# Fitting a nanobody to a DUF302 protein

How do you bury oily side chains on a surface that also carries charges? That was the problem posed by a largely helical site on a DUF302 domain-containing protein from Sulfolobaceae, where hydrophobic residues lay among lysines and small polar groups. Everything you will hear about structure and binding was computed rather than measured.

Here is the target: MFNVKECKLGFNECVKTLIERIKSSGAEVFAIIDHSENARKVGLSLEPTIVIYFGNPSVGTLLMLHNRHVAYELPLRFLVWSENNVVKIGYRKPSEVGEEYDIRNKELLDKMDKFVEGLLSNL

And here is the starting nanobody: QVQLVESGGGLVQPGRSLRLSCAASGYIDDIDFAAWYRQAPGKQRELVASIFVDLFINYADSVKGRFTISRDNGKNTVYLQMNSLKPEDTAVYYCNVGFPKYWGQGTQVTVSS

Predicted complex (target, then binder):
């Protein structure tokens, strides 16, 4: 399931705030894919749209030791996009991903859910 | 409706230890994330240590091996054990719990001969 939350900040401020929160939590930002910039490079127009890839290798490894196939879903991601002047954030809950891959470490998955949803609190 | 109270700061000689405490009062739904920051006069605030869900612990390079962040079992108090203190550790130390929404007022640590 894909979850969506409205961000009350402007697009650039929302992205900056998420990156700052991720880093201050001790997690890493592995990559940022700017789809609207990529579209511009080929002469197409897309409202601002980026994906932030983030996580922690130690936690990711724990999941992959349970089921290596979950590596396909890692690292964690936030989709941030602007739609009709509304900034939105999309994500999948780690527990829902874990269920799809039959990962039975519920305590770890619940902690990962708290991490992801906590990063989005009061945005 | 949430207040954070830092304590444990003071004036100490180089090489000594201090233990900072950050107590949360009021209701916080999820305090699995906590961090300590510091700000010296004329410098930018910097992350010193963070702890998240007891699995992610991070330290600034300048304090690794000397400082330890921890939480009590009730998760209402966060600690920073600071060993082998140096003059460069002199700063106001700030506690942060949850996301950067909740800050304490700070506690002064001064390391001076």
């Amino acid at each position: 399931m894909f979850n969506v939350k409205e961000c009350k900040l402007g697009f650039n401020e929302c992205v900056k705030t998420l990156i700052e929160r991720i880093k201050s939590s001790g997690a890493e930002v592995f990559a940022i894919i700017d789809h609207s910039e990529n579209a511009r490079k080929v002469g197409l127009s897309l409202e601002p749209t980026i994906v932030i890839y983030f996580g922690n290798p130690s936690v990711g490894t724990l999941l992959m030791l349970h089921n290596r196939h979950v590596a396909y879903e890692l690292p964690l991601r936030f989709l941030v996009w602007s739609e009709n002047n509304v900034v939105k954030i999309g994500y999948r809950k780690p527990s829902e991903v874990g269920e799809e891959y039959d990962i039975r470490n519920k305590e770890l998955l619940d902690k990962m859910d708290k991490f992801v949803e906590g990063l989005l609190s009061n945005l | 409706q949430v207040q954070l109270v830092e304590s444990g700061g003071g004036l100490v000689q180089p090489g000594r230890s201090l233990r900072l405490s950050c107590a949360a009062s009021g209701y916080i739904d999820d305090i699995d994330f906590a961090a300590w920051y510091r700000q010296a006069p004329g410098k930018q605030r910097e992350l010193v240590a963070s702890i998240f869900v007891d699995l992610f612990i991070n330290y600034a390079d300048s304090v690794k091996g000397r400082f330890t962040i921890s939480r009590d079992n009730g998760k209402n108090t966060v600690y920073l054990q600071m060993n082998s203190l140096k003059p460069e550790d002199t700063a106001v130390y700030y506690c942060n719990v949850g996301f950067p929404k909740y800050w304490g007022q700070g506690t002064q640590v001064t390391v001076s001969s």

Numbering runs sequentially along each chain, without an antibody scheme. Each mutant was built on, and compared with, the best design so far, which I'll call the baseline.

## The CDR loops

We began with I57N+N58F in CDR2. The starting binder had no reliable placement, so there were no old contacts to describe. From what the model said, the pair likely enhanced binding, and it became the baseline. Both new residues grazed the target's Ser25 and Gly26, and Phe58 also brushed its Ser24. Such light contacts hardly explained the gain.

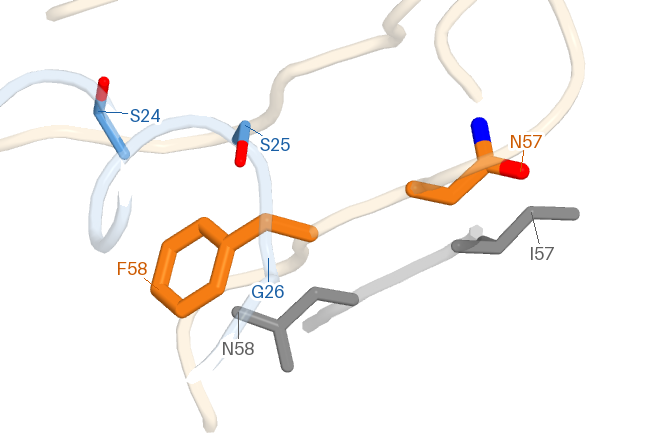
I57N+N58F near target Ser24, Ser25 and Gly26, with old side chains gray, new ones orange and target residues blue. Throughout, dashed lines are the polar contacts of just the one model drawn; the text counts only contacts that most of the models share.

Next came D32S+F99L. The binder's Asp32 had just reached target Lys114, while its Phe99 lay against target Arg21 and Gly118 and made a backbone hydrogen bond to Asn122. With these swaps, the binder was predicted to grip far worse. No convincing pose remained. Losing the broad ring was a plausible cause, though the lost charge could also have mattered.

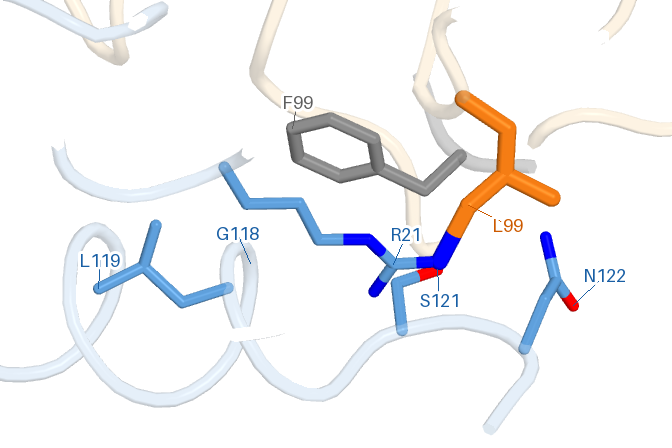
F99L beside target Arg21, Gly118 and Asn122.

L55W+F56N changed two hydrophobic neighbors. The binder's Leu55 had rested on target Val59, Leu108 and Lys111, and its Phe56 on target Asn56, Val59 and Phe115. In that event, the model indicated, affinity would probably fall steeply. The binder could not be placed with confidence. Tryptophan may have crowded the patch, or asparagine may have been too polar for it.

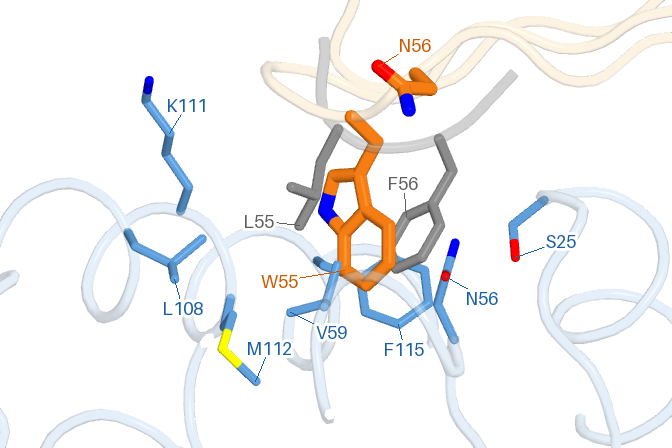
L55W+F56N among target Asn56, Val59, Leu108, Lys111 and Phe115.

P100S replaced a CDR3 proline that leaned on target Asn122. This swap was expected to raise affinity, and it was kept. Yet Ser100 only skimmed target Arg21, the binder's Val53 left target Lys111, and its Phe99 lost both the Gly118 contact and the hydrogen bond to Asn122. Perhaps removing proline let the loop relax; the contacts offered no explanation.

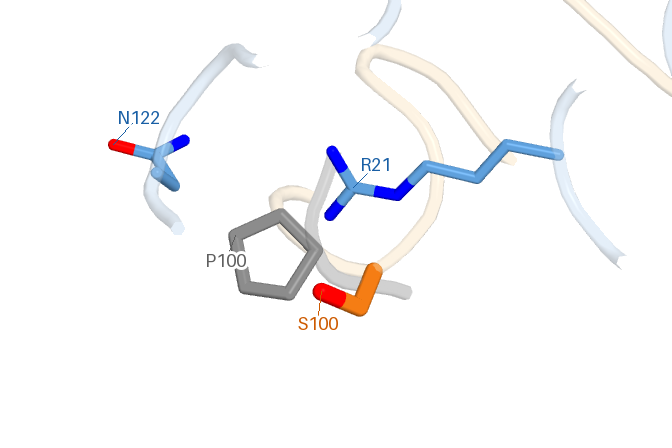
P100S near target Arg21 and Asn122.

Then came F56L+K101R, exchanging the ring that sat on target Asn56, Val59 and Phe115 and a lysine that grazed target Asn122. What this produced was tighter predicted binding, and both swaps were carried forward. Leu56 met target Ala27, Asn56 and Phe115, while Arg101 settled against target Asn122. The binder's Leu55 also traded target Leu108 for Phe115. A smaller neighbor may have let it shift, although either swap could have supplied the gain.

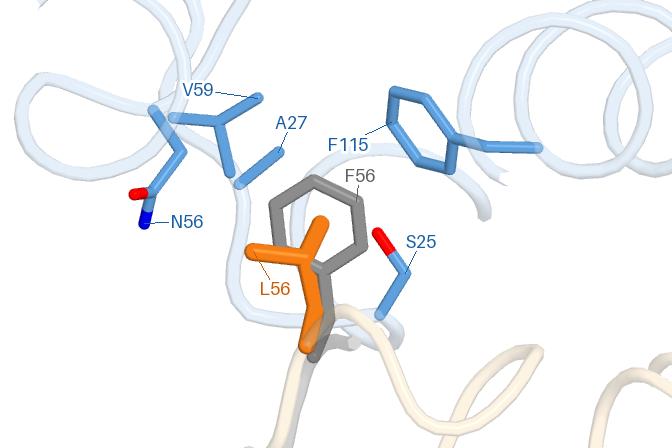
F56L beside target Ala27, Asn56, Val59 and Phe115.

## CDR2 and the surface around target Phe115

F52L+L56F moved a ring along the loop. The binder's Phe52 had covered target Ser25, Phe115, Gly118 and Leu119, and its Leu56 had touched target Ala27, Asn56 and Phe115. Grafting this pair onto the baseline greatly loosened its modelled grip. Leu52 kept the same partners, but Phe56 now lay on target Lys111 and Phe115. The binder's Leu55 lost target Met112 and Phe115, although its Asp30 gained a hydrogen bond to target Ser121. I suspected the restored ring of displacing its neighbor.

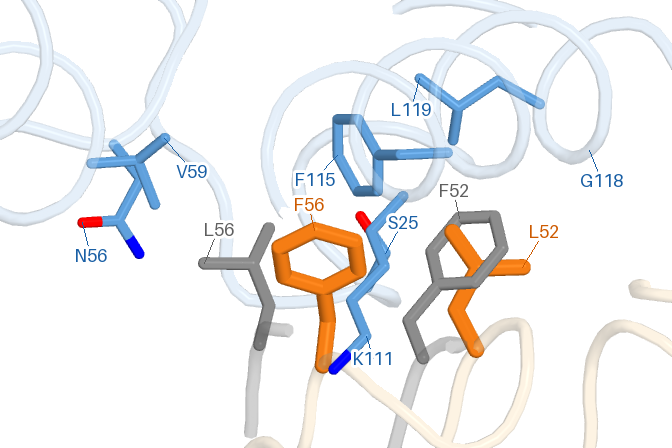
F52L+L56F around target Lys111, Phe115, Gly118 and Leu119.

In V53R+F58N, the outgoing valine had contacted target Lys114 and Phe115, and the phenylalanine target Gly26. By the model's account, this mutant likely bound much more weakly. Asn58 still touched Gly26, but Arg53 brought a positive charge close to Lys114. The binder's Phe52 slid from target Ser25, Gly118 and Leu119 onto Lys114. Repulsion was a likely contributor, and a new salt bridge from binder Asp54 to target Lys111 did not make up the loss.

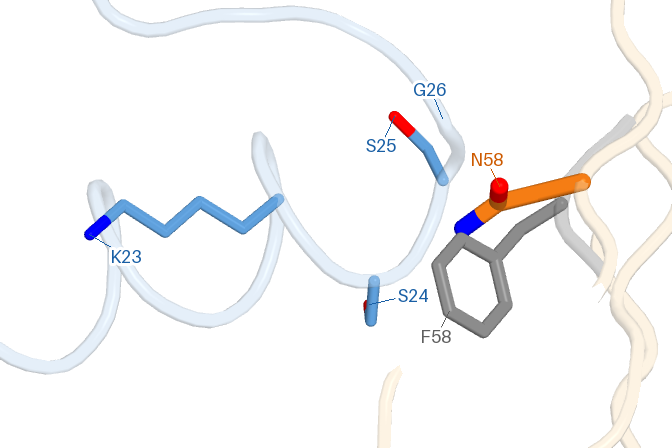
F58N beside target Ser24, Ser25 and Gly26.

V53A+L56F trimmed that same valine and enlarged the leucine lying on target Ala27, Asn56 and Phe115. With this pair, the predicted grip was far worse. Ala53 only brushed target Lys111, and Phe56 sat on target Asn56, Val59 and Phe115. The binder's Phe52 lost target Leu119, and its Leu55 again lost target Phe115. That repetition pointed toward L56F, without isolating it.

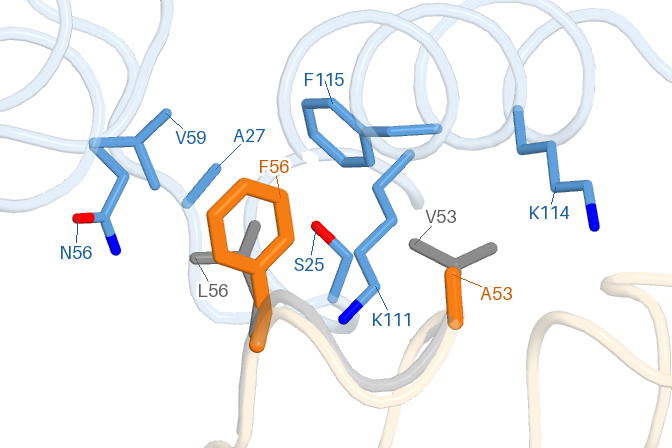
V53A+L56F near target Val59, Lys111, Lys114 and Phe115.

F52H changed only the ring covering target Ser25, Phe115, Gly118 and Leu119. Here, the model suggested, affinity would probably drop sharply. No dependable pose emerged. Histidine's polar nitrogens were presumably costly to bury on so oily a surface.

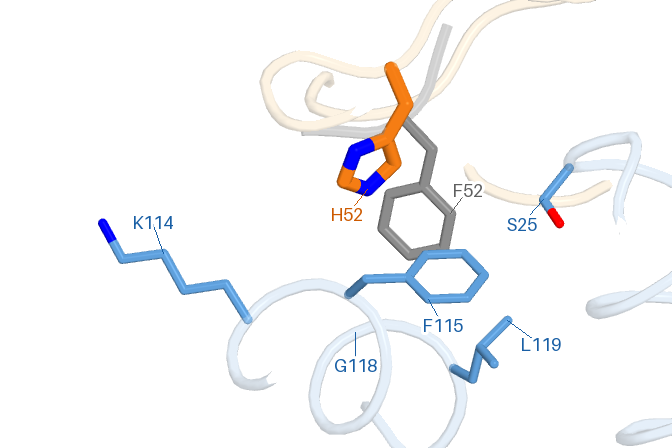
F52H facing target Ser25, Phe115, Gly118 and Leu119.

D32E+F52Y added a hydroxyl to that ring and lengthened the acid that grazed target Lys114. The pair was expected to leave affinity about intact, so the baseline stood. Glu32 still only grazed Lys114. Tyr52 kept the ring's contacts and hydrogen-bonded to the backbone of target Phe115 and Leu119, while the binder's Arg101 stopped resting on target Asn122. The new bonds may merely have repaid the cost of stripping water from the hydroxyl.

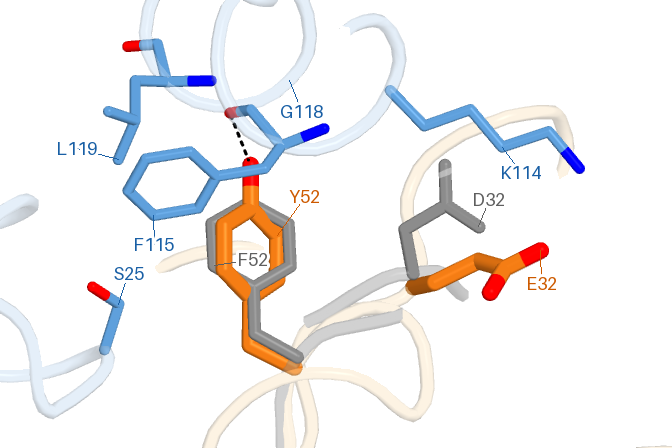
D32E+F52Y near target Lys114, Phe115 and Leu119.

L56V shortened the side chain touching target Ala27, Asn56 and Phe115. What it produced was weaker computed binding. Val56 reached target Gly26 and Phe115 but lost Ala27 and Asn56, suggesting that leucine's extra reach mattered.

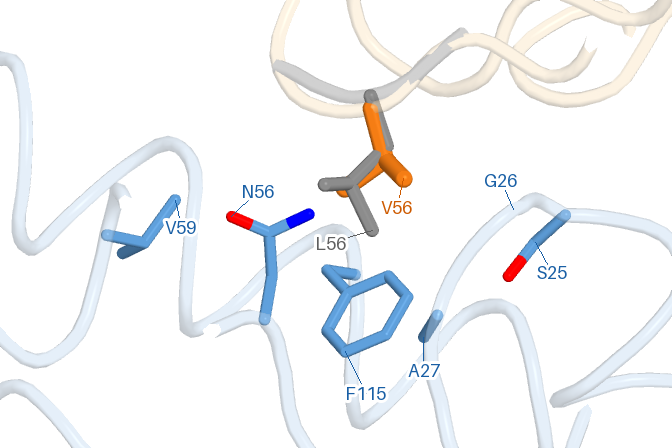
L56V among target Gly26, Ala27, Asn56 and Phe115.

S50Y+D54Y replaced a serine hydrogen-bonded to the backbone of target Ser24 and an aspartate that skimmed target Lys111. Grafting these onto the baseline badly loosened the predicted grip. The model found no trustworthy pose. Tyrosine probably could not fit where serine approached the backbone so closely, though D54Y may have shared the blame.

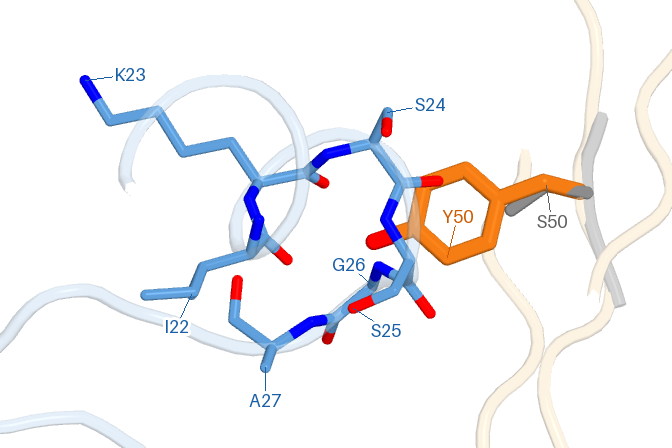
S50Y near target Ser24 and Ser25, with the mutant laid onto the baseline's pose.

F52L+V53A shrank both the ring on target Ser25, Phe115, Gly118 and Leu119 and the valine on target Lys114 and Phe115. From what the model said, this likely enhanced binding, and it became the baseline. Leu52 gave up only Ser25, and Ala53 kept both partners, though the binder's Phe58 left target Gly26. In CDR1, Asp30 gained a salt bridge to target Lys114, and Ile31 settled against that lysine too. Smaller side chains may have let CDR1 approach.

Notice that each swap had earlier fared poorly alongside L56F. That strengthened the suspicion against L56F, although the two smaller residues might also have needed each other.

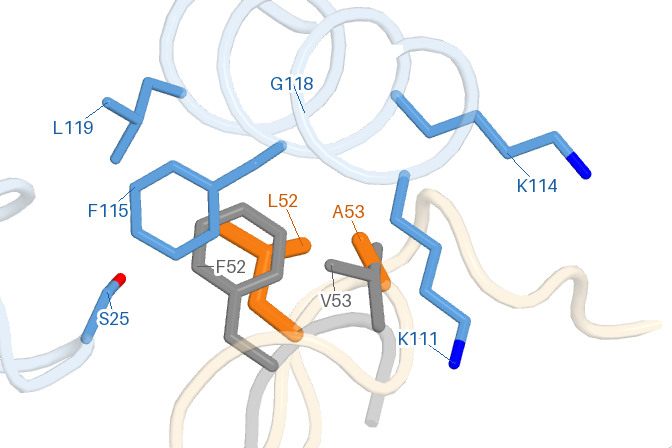
F52L+V53A against target Lys114, Phe115, Gly118 and Leu119.

## CDR1, CDR3 and the hydrophobic patch

F33D+F99S removed two binder rings, Phe33 from target Ser24 and Phe99 from target Arg21 and Leu119. With these swaps, the modelled grip was far worse. The binder had no credible placement, probably because small polar groups could not replace the flat surfaces.

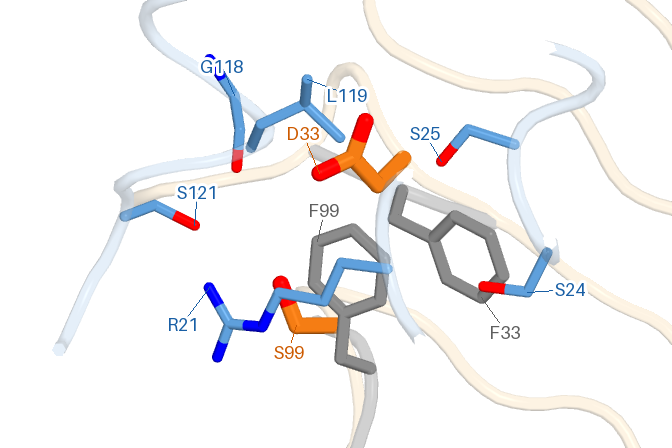
F33D+F99S near target Arg21, Ser24 and Leu119, with the mutant laid onto the baseline's pose.

I31H+F99A replaced the same CDR3 ring, along with an isoleucine resting on target Lys114 and Glu117. In that event, predicted affinity plunged. Again no reliable pose appeared. Every mutant lacking Phe99 had gone this way, suggesting that the ring was an anchor, but each had carried a second swap.

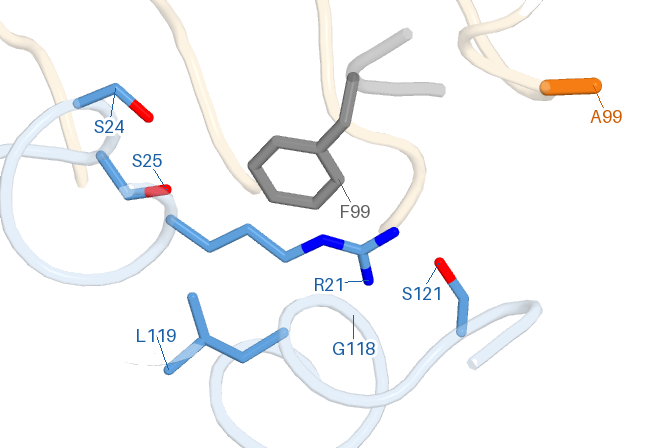
F99A near target Arg21 and Leu119, with the mutant laid onto the baseline's pose.

L55Y+R101F put rings in place of the leucine on target Val59, Lys111, Met112 and Phe115 and the arginine that now hydrogen-bonded to target Asn122. The pair was expected to lower affinity substantially. Tyr55 kept the same partners, but Phe101 only brushed target Arg21 and Asn122. The binder's Gly98 gained a backbone hydrogen bond to Asn122, yet its Asp30 and Ile31 lost target Lys114, and its Leu52 lost target Gly118. Added bulk or the missing arginine may have tilted the binder.

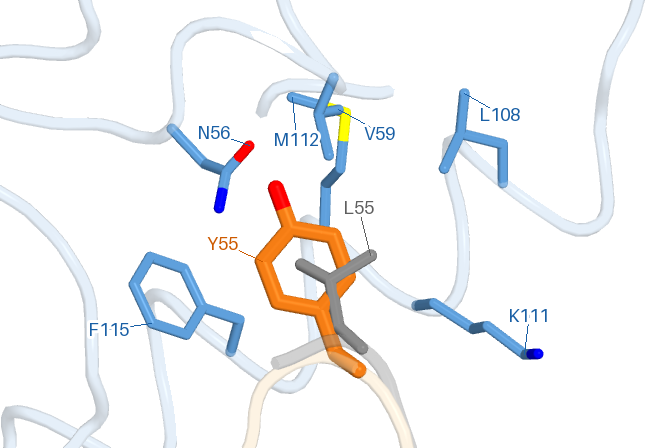
L55Y among target Val59, Lys111, Met112 and Phe115.

## What this target wants

The best design overall carried F52L+V53A+F56L+I57N+N58F+P100S+K101R. It had a confidently modelled interface and far better predicted binding than the start.

Its sequence was: QVQLVESGGGLVQPGRSLRLSCAASGYIDDIDFAAWYRQAPGKQRELVASILADLLNFYADSVKGRFTISRDNGKNTVYLQMNSLKPEDTAVYYCNVGFSRYWGQGTQVTVSS

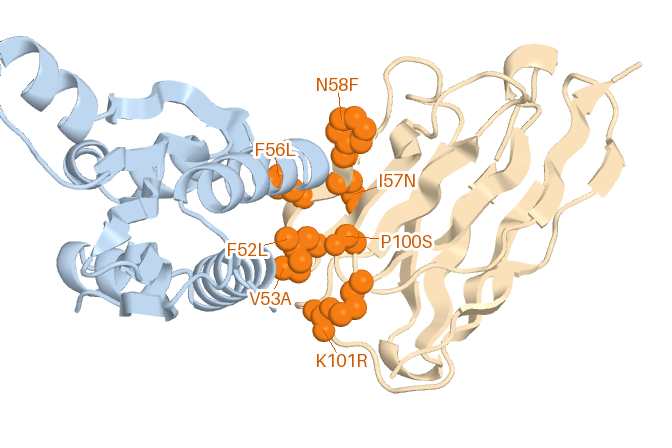
The whole final complex, with the target pale blue, the binder pale orange and side chains that differ from the start as orange spheres.

The predictions favored a compact hydrophobic CDR2 around target Phe115: leucines at binder positions 52, 55 and 56, with alanine at 53. Position 52 also accommodated phenylalanine or tyrosine.

Around that core, they favored keeping binder Phe99 on target Arg21 and Leu119, and binder Phe33 and framework Leu47 on target Ser24. The polar contacts came from the binder's small Ser50 at the Ser24 backbone, its Arg101 at target Asn122, and its acidic Asp30 at target Lys114, with Ile31 alongside.

They disfavored histidine at binder position 52 and valine at 56. On the less certain evidence of paired swaps, they also argued against a positive charge at 53, rings at 50, 55 or 101, a return to phenylalanine or a change to asparagine at 56, and anything smaller at 99.